Scientist: The target is shikimate kinase 1 from Pseudomonadota: MRKAIILIGPRASGKTTIGKMLAADLALTFVDTDEALQQRTGKTIAQIVDEEGWPAFRKIESQILKDFTSPEHVVATGGGMVLSEENRNHMKNNGMVFYLSASIQALVERLSANPAISQRPSLTGLDIIDELSSVLKEREKLYRSATHFVIDADRNKALVMQDIFNLYLSNIAHQPAPLR

The starting design is a 70-residue minibinder: MTELQRKHERALQRQQRRAEKRLSKALEKFYARGGTNPADRREIFRISSDAEDFIIYAADDYREALEREQ

The two are predicted to dock like this:
């Protein structure tokens, strides 16, 4: 049976661009869980966290994931979706999960160009770049535990999309045809 | 300093203070239990991870708001 296509990875990994390309090529609907969450609540994610806290946001995030996990969808998930063991299990059991992996250095450089990251005080006493690198390394373990396939996203987007497309087709092509 | 800029900075400061308070409590618990408990270590990681996510989301909101003001 065909499963939802689920893309995981940090924000700068290209999930949205690749997800839109995949959905167009497969005639499926593209869903970004952060955008869907904001549309459902009428609030930005920062507003929800500031007003209601992280537990309230993570609960809605999990519900959005479940609601949009469908064979008709290519789902790009928020970077923190993998923090929940429930979400990791849900994605692995109900979707075909692709982790768009990029080098930590490239991701650190992209995020460090963001003034909100580069100008904030460190929580841990490390400089901000080292703190961010540590967070990304720990998240890496969670992405790998949640995924069926790891895709090298440090390549041309057409090559990245082609690998995902071929893996997806190969996995659905081995399903027996229903006789009913 | 514009009112939009002040609002953005206040949200960042508020969440930074909340993260620092959470981290202080989590570190106190971690060391009170011998400094080796894996669940306590995971909580410390989650606090840092949440703080990074908030900054990214808030920066996106601010940038979008600036674009509407132009």
């Amino acid at each position: 049976m065909r499963k939802a296509i689920i893309l995981i990875g940090p924000r700068a990994s290209g999930k949205t661009t690749i997800g839109k390309m995949l959905a167009a090529d497969l005639a499926l609907t593209f869903v970004d869980t952060d955008e869907a969450l904001q549309q459902r609540t009428g609030k930005t994610i920062a507003q929800i966290v500031d007003e209601e806290g992280w537990p309230a946001f993570r609960k809605i995030e999990s519900q959005i994931l479940k609601d949009f996990t469908s064979p008709e969808h290519v789902v790009a998930t928020g970077g923190g979706m993998v923090l929940s063991e429930e979400n990791r299990n849900h994605m692995k059991n109900n979707g075909m999960v692709f982790y768009l992996s990029a080098s930590i250095q490239a991701l650190v450089e992209r995020l460090s160009a963001n003034p909100a990251i580069s100008q904030r005080p460190s929580l841990t006493g490390l400089d901000i770049i080292d703190e961010l690198s540590s967070v990304l390394k720990e998240r890496e373990k969670l992405y790998r535990s949640a995924t069926h396939f790891v895709i090298d996203a440090d390549r041309n987007k057409a090559l990245v999309m082609q690998d995902i497309f071929n893996l997806y087709l190969s996995n659905i092509a081995h399903q027996p045809a229903p006789l009913r | 300093m514009t009112e939009l800029q002040r609002k953005h900075e206040r949200a960042l400061q508020r969440q930074q203070r909340r993260a620092e308070k959470r981290l202080s409590k989590a570190l106190e618990k971690f060391y009170a239990r011998g400094g080796t408990n894996p669940a306590d270590r995971r909580e410390i990681f989650r606090i840092s991870s949440d703080a990074e996510d908030f900054i990214i989301y808030a920066a996106d909101d601010y940038r979008e708001a600036l674009e509407r003001e132009q």

How does it sit?

Colleague: The structures and binding effects all come from computation, not measurement. Binder helix 2 supplies most of the interface, setting acidic side chains against the target's R11, R58, R120 and R139, and aromatic rings near its I45 and W54. Helix 1 reaches the target's D50 and the loop around its L123. This design is our first baseline.

Scientist: What is the expected affinity change for the D50W/Y57W variant?

Colleague: A large decrease. In helix 2, the binder's D50 forms a salt bridge with target R58, and Y57 hydrogen-bonds to target D34. With two bulky tryptophans there, no reliable pose emerges, and the swaps' effects can't be separated.

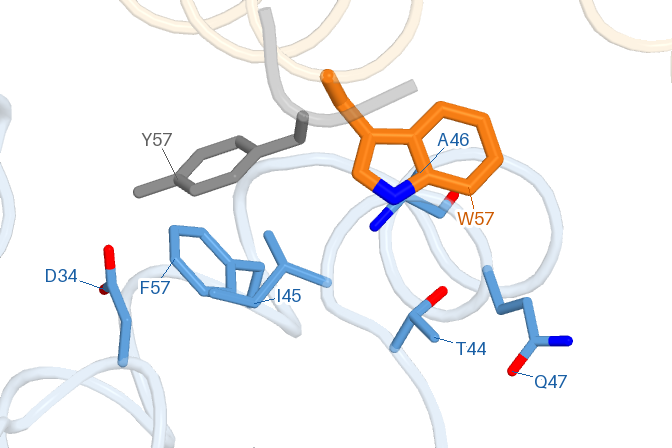
Y57W overlaid on the baseline pose near target D34, I45 and F57, with the old side chain gray, the new one orange and target residues blue. Only one of the repeated predictions is pictured each time, with dashes for its possible hydrogen bonds; only those that persist from model to model count as bonds in the text.

Scientist: Is this binder improved by Q15R?

Colleague: It appears not; predicted binding worsens sharply. Q15, in helix 1, hydrogen-bonds to the target's D50. Arginine looks a natural partner, yet the pose becomes uncertain, perhaps because binder R14 and R18 already crowd that aspartate with positive charge.

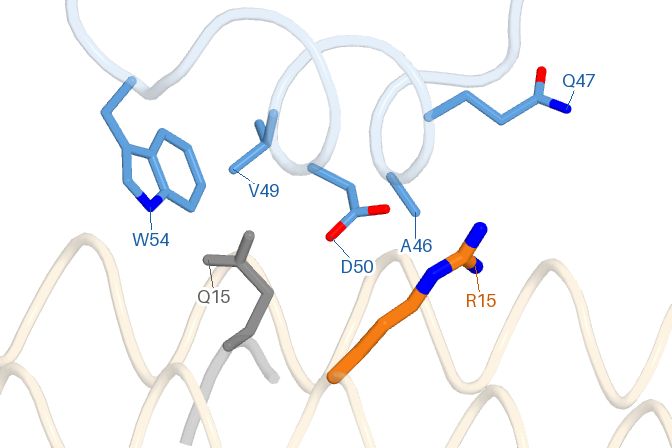
Q15R near target Q47, V49 and D50.

Scientist: Does F54E show enhanced affinity over the baseline?

Colleague: No, modelled affinity is greatly diminished. F54, in helix 2, rests against target A46, V49 and W54. The variant has no dependable placement, probably because a charge suits that hydrophobic patch poorly.

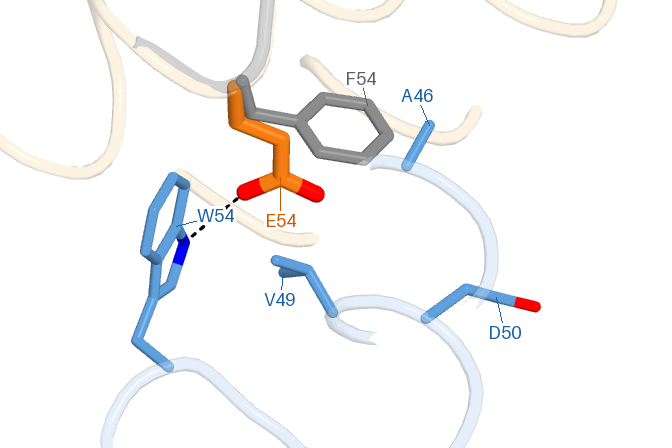
F54E beside target A46, V49 and W54.

Scientist: Does D61T make the binder stickier?

Colleague: No, it's predicted to be far less sticky. D61, late in helix 2, hydrogen-bonds to target T44. Threonine leaves the pose unresolved; its lack of charge or its branched shape, less comfortable in helices, may be responsible.

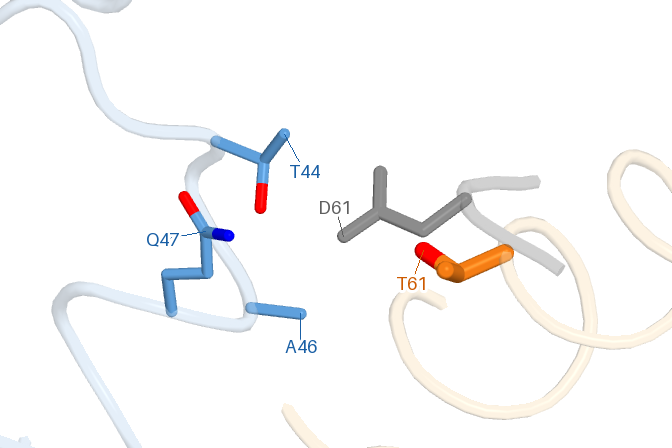
D61T overlaid on the baseline pose near target T44, A46 and Q47.

Scientist: True or false: D50E/Y57R would favor binding.

Colleague: False; it's expected to strongly disfavor binding. Glutamate keeps the charge facing target R58 but lengthens the side chain, while arginine replaces the ring lying against target D34 and I45. There's no trustworthy pose to show which matters more.

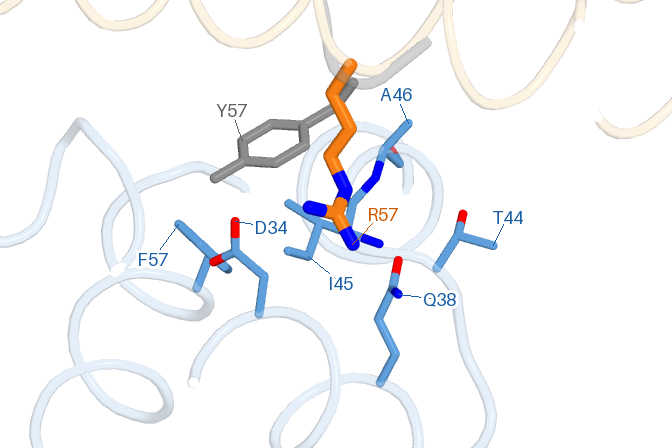
Y57R overlaid on the baseline pose near target D34, Q38 and I45.

Scientist: If A11R/Y57R were made, would binding suffer?

Colleague: Yes, predicted binding suffers badly. A11, in helix 1, only grazes the target's D50. Both new arginines could in principle find target aspartates, but the binder has no clear placement. Losing Y57 is again a suspect, though it isn't isolated here.

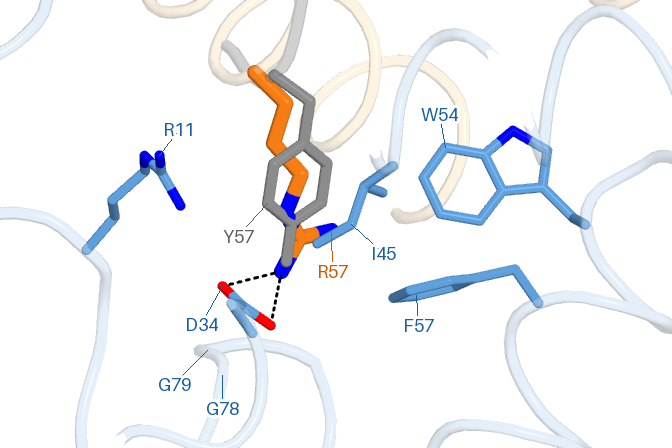
Y57R among target R11, D34, I45 and F57.

Scientist: What affinity change is expected for F45N/D53Y?

Colleague: A decrease. In helix 2, F45 leans on target E138, while D53 forms salt bridges with target R58 and R139. The variant's pose is uncertain, and losing either the ring or the charge could account for that.

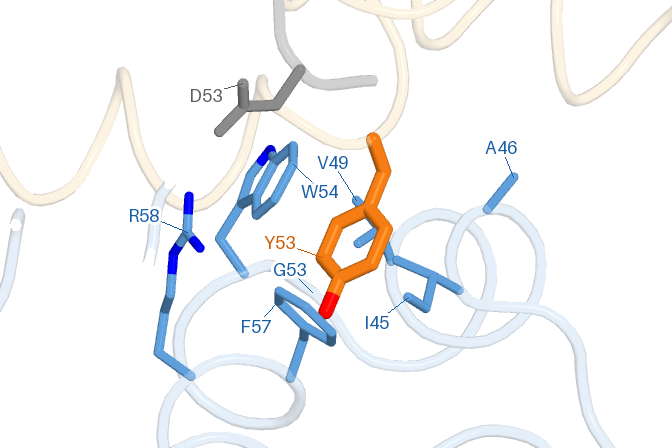
D53Y overlaid on the baseline pose near target W54, F57 and R58.

Scientist: Does Y57L improve the binder?

Colleague: It appears not; computed binding is much worse, with no settled pose. Leucine stays hydrophobic but cannot hydrogen-bond to target D34. This lone swap suggests the site needs tyrosine's hydroxyl, its ring shape, or both.

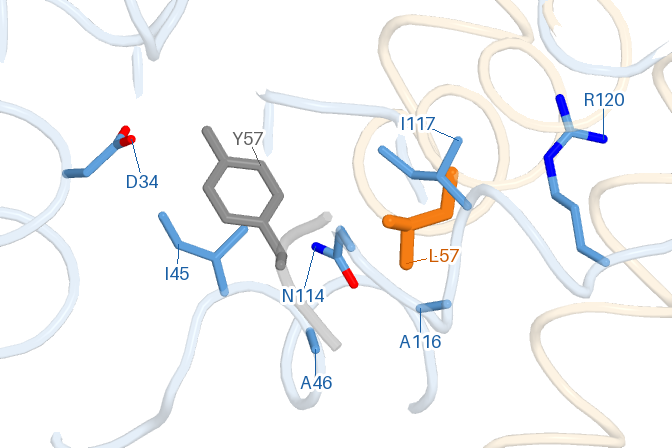
Y57L overlaid on the baseline pose near target D34, I45 and A46.

Scientist: Does R63A enhance affinity over the baseline?

Colleague: Yes, predicted affinity is greatly enhanced. R63, late in helix 2, sits close to the target's R11, positive against positive. Alanine makes no lasting contact, so the gain plausibly comes from relieving repulsion. Binder A59 also settles against target I117. R63A joins the baseline.

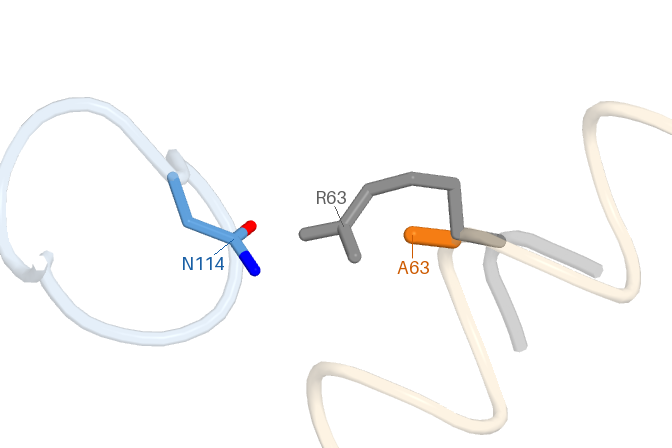
R63A near target N114.

Scientist: Does Y31F make it stickier?

Colleague: Yes, stickier in the prediction. The swap removes a hydroxyl in helix 1, but neither ring steadily touches the target, so the contacts don't explain the gain. The baseline now carries Y31F/R63A.

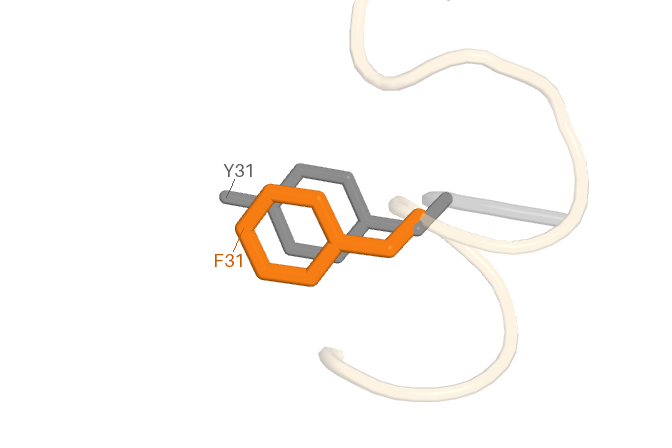
Y31F, with no target residue close enough to draw.

Scientist: True or false: relative to that baseline, D50I would favor binding.

Colleague: False; modelled binding falls steeply, and the pose is unreliable. The binder's D50 touches target W54 and pairs with target R58. Isoleucine could offer packing but no salt bridge, which suggests the acid matters.

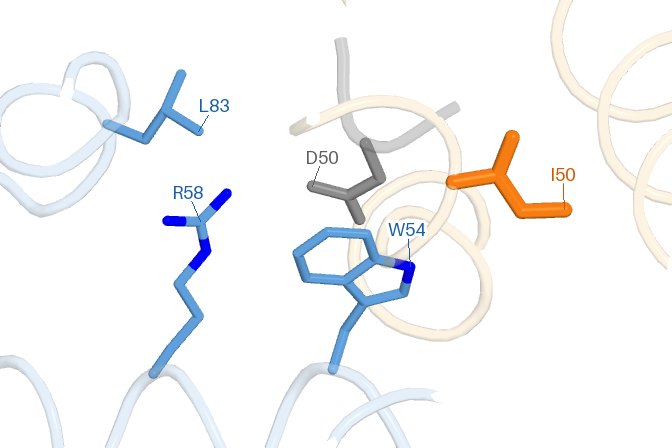
D50I overlaid on the baseline pose near target W54, R58 and L83.

Scientist: Would binding suffer with R46E/D60E?

Colleague: Yes, it's predicted to suffer. R46, in helix 2, touches target L83 but lies near the positive target R58. Glutamate removes that like-charge pairing yet finds no steady partner. E60 keeps D60's salt bridge to target R11. Elsewhere, binder F45 and I56 gain contact with target V135 and I117 respectively, while Y57 loses target F57. Neither swap can be blamed alone.

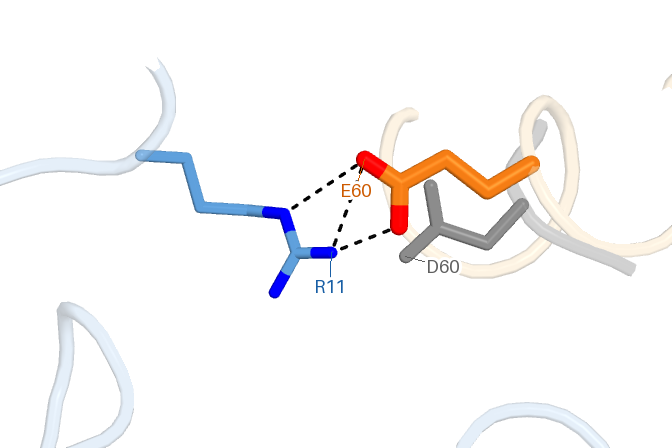
D60E beside target R11.

Scientist: What is the expected affinity change for D61N?

Colleague: A large decrease. Asparagine keeps both the hydrogen bond and the packing with target T44, and although binder Q16 slips off target P121, the contacts hardly explain such a drop. Since threonine also removes the charge, the negative charge itself may matter.

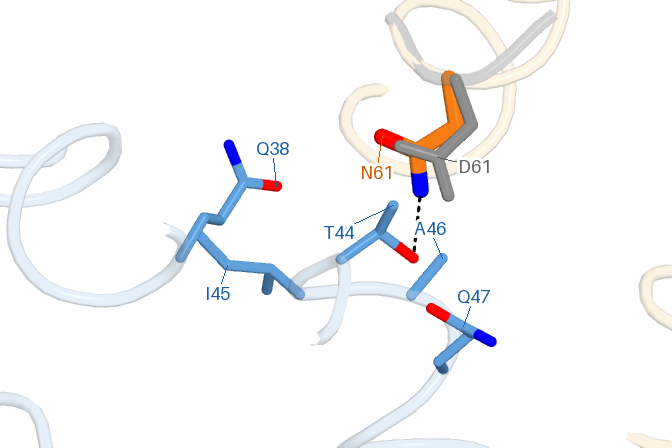
D61N near target Q38, T44 and Q47.

Scientist: Is the binder improved by D53M/F54M?

Colleague: It appears not; predicted binding worsens greatly, without a credible pose. Methionine can't replace D53's salt bridges to target R58 and R139, and it may fit target V49 and W54 less well than F54's flat ring. Either could be responsible.

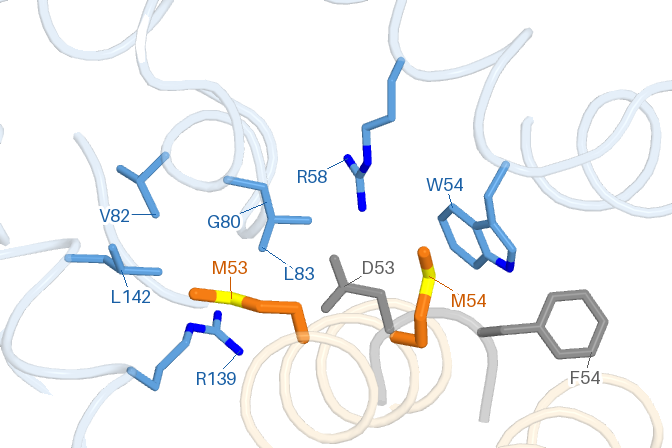
D53M/F54M near target W54, R58 and R139.

Scientist: Does E52D show enhanced affinity?

Colleague: No, computed affinity is much diminished. In helix 2, the shorter acid still pairs with target R120, touches L132 and sits near E131, but no longer reaches V135. Binder Q16 also loses a hydrogen bond to the target's S122 backbone, and A59 loses target A116 and I117. Length seems to count even when charge is preserved.

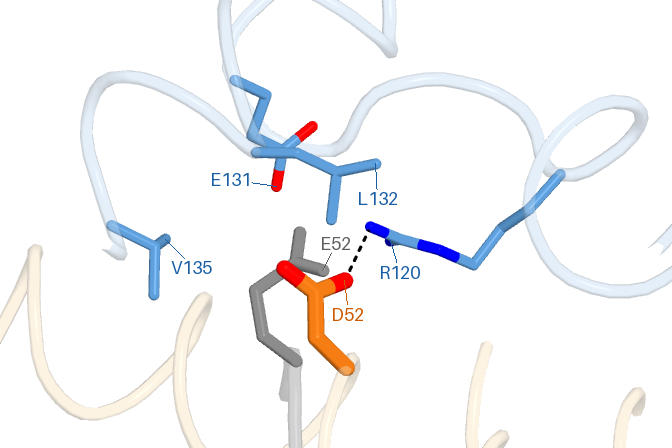
E52D among target R120, E131, L132 and V135.

Scientist: Does Q16H/F45Y make the binder stickier?

Colleague: Yes, it's predicted to be stickier. In helix 1, histidine gives up the bond to target S122, keeps P121 and adds L123. In helix 2, tyrosine trades packing against target L83 for V135, keeps E138 and R139, and hydrogen-bonds to the backbone of V135 and R139. Its hydroxyl may provide an anchor, but neither swap is tested alone. Both are kept.

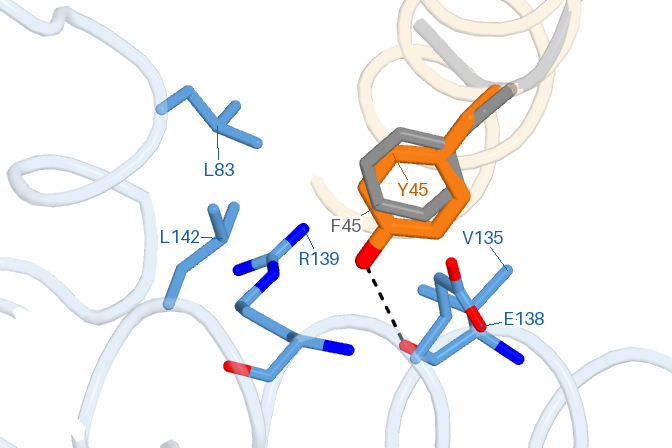
F45Y near target L83, V135, E138 and R139.

Scientist: Which design is best overall?

Colleague: Q16H/Y31F/F45Y/R63A, which has a confidently modelled interface and is predicted to bind far better than the start: MTELQRKHERALQRQHRRAEKRLSKALEKFFARGGTNPADRREIYRISSDAEDFIIYAADDYAEALEREQ

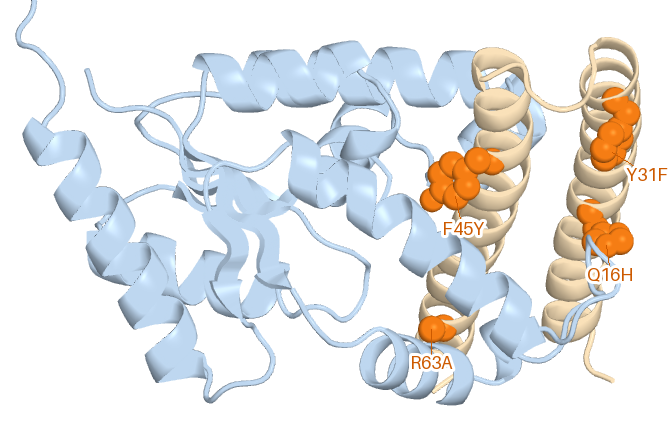
The final complex, with the target pale blue, the binder pale orange and side chains that differ from the start as orange spheres.

Scientist: So what does this target want from a binder?

Colleague: The predictions favor an acidic helix facing its arginines: binder D50 and D53 at target R58, D53 also at R139, E52 at R120, and D60 at R11. Binder position 52 does better with glutamate's reach, and 61 with aspartate than with either neutral replacement.

They also favor binder F54 on the hydrophobic patch around target W54, Y57 at target D34, and Q15 at target D50. Binder H16 and Y45 help as a pair, and F31 helps for reasons unclear.

They disfavor arginine at binder position 15, or at 63 near target R11, where alanine does better, as well as an acid at 54. Even conservative swaps need care, since keeping a salt bridge or hydrogen bond doesn't guarantee keeping predicted affinity.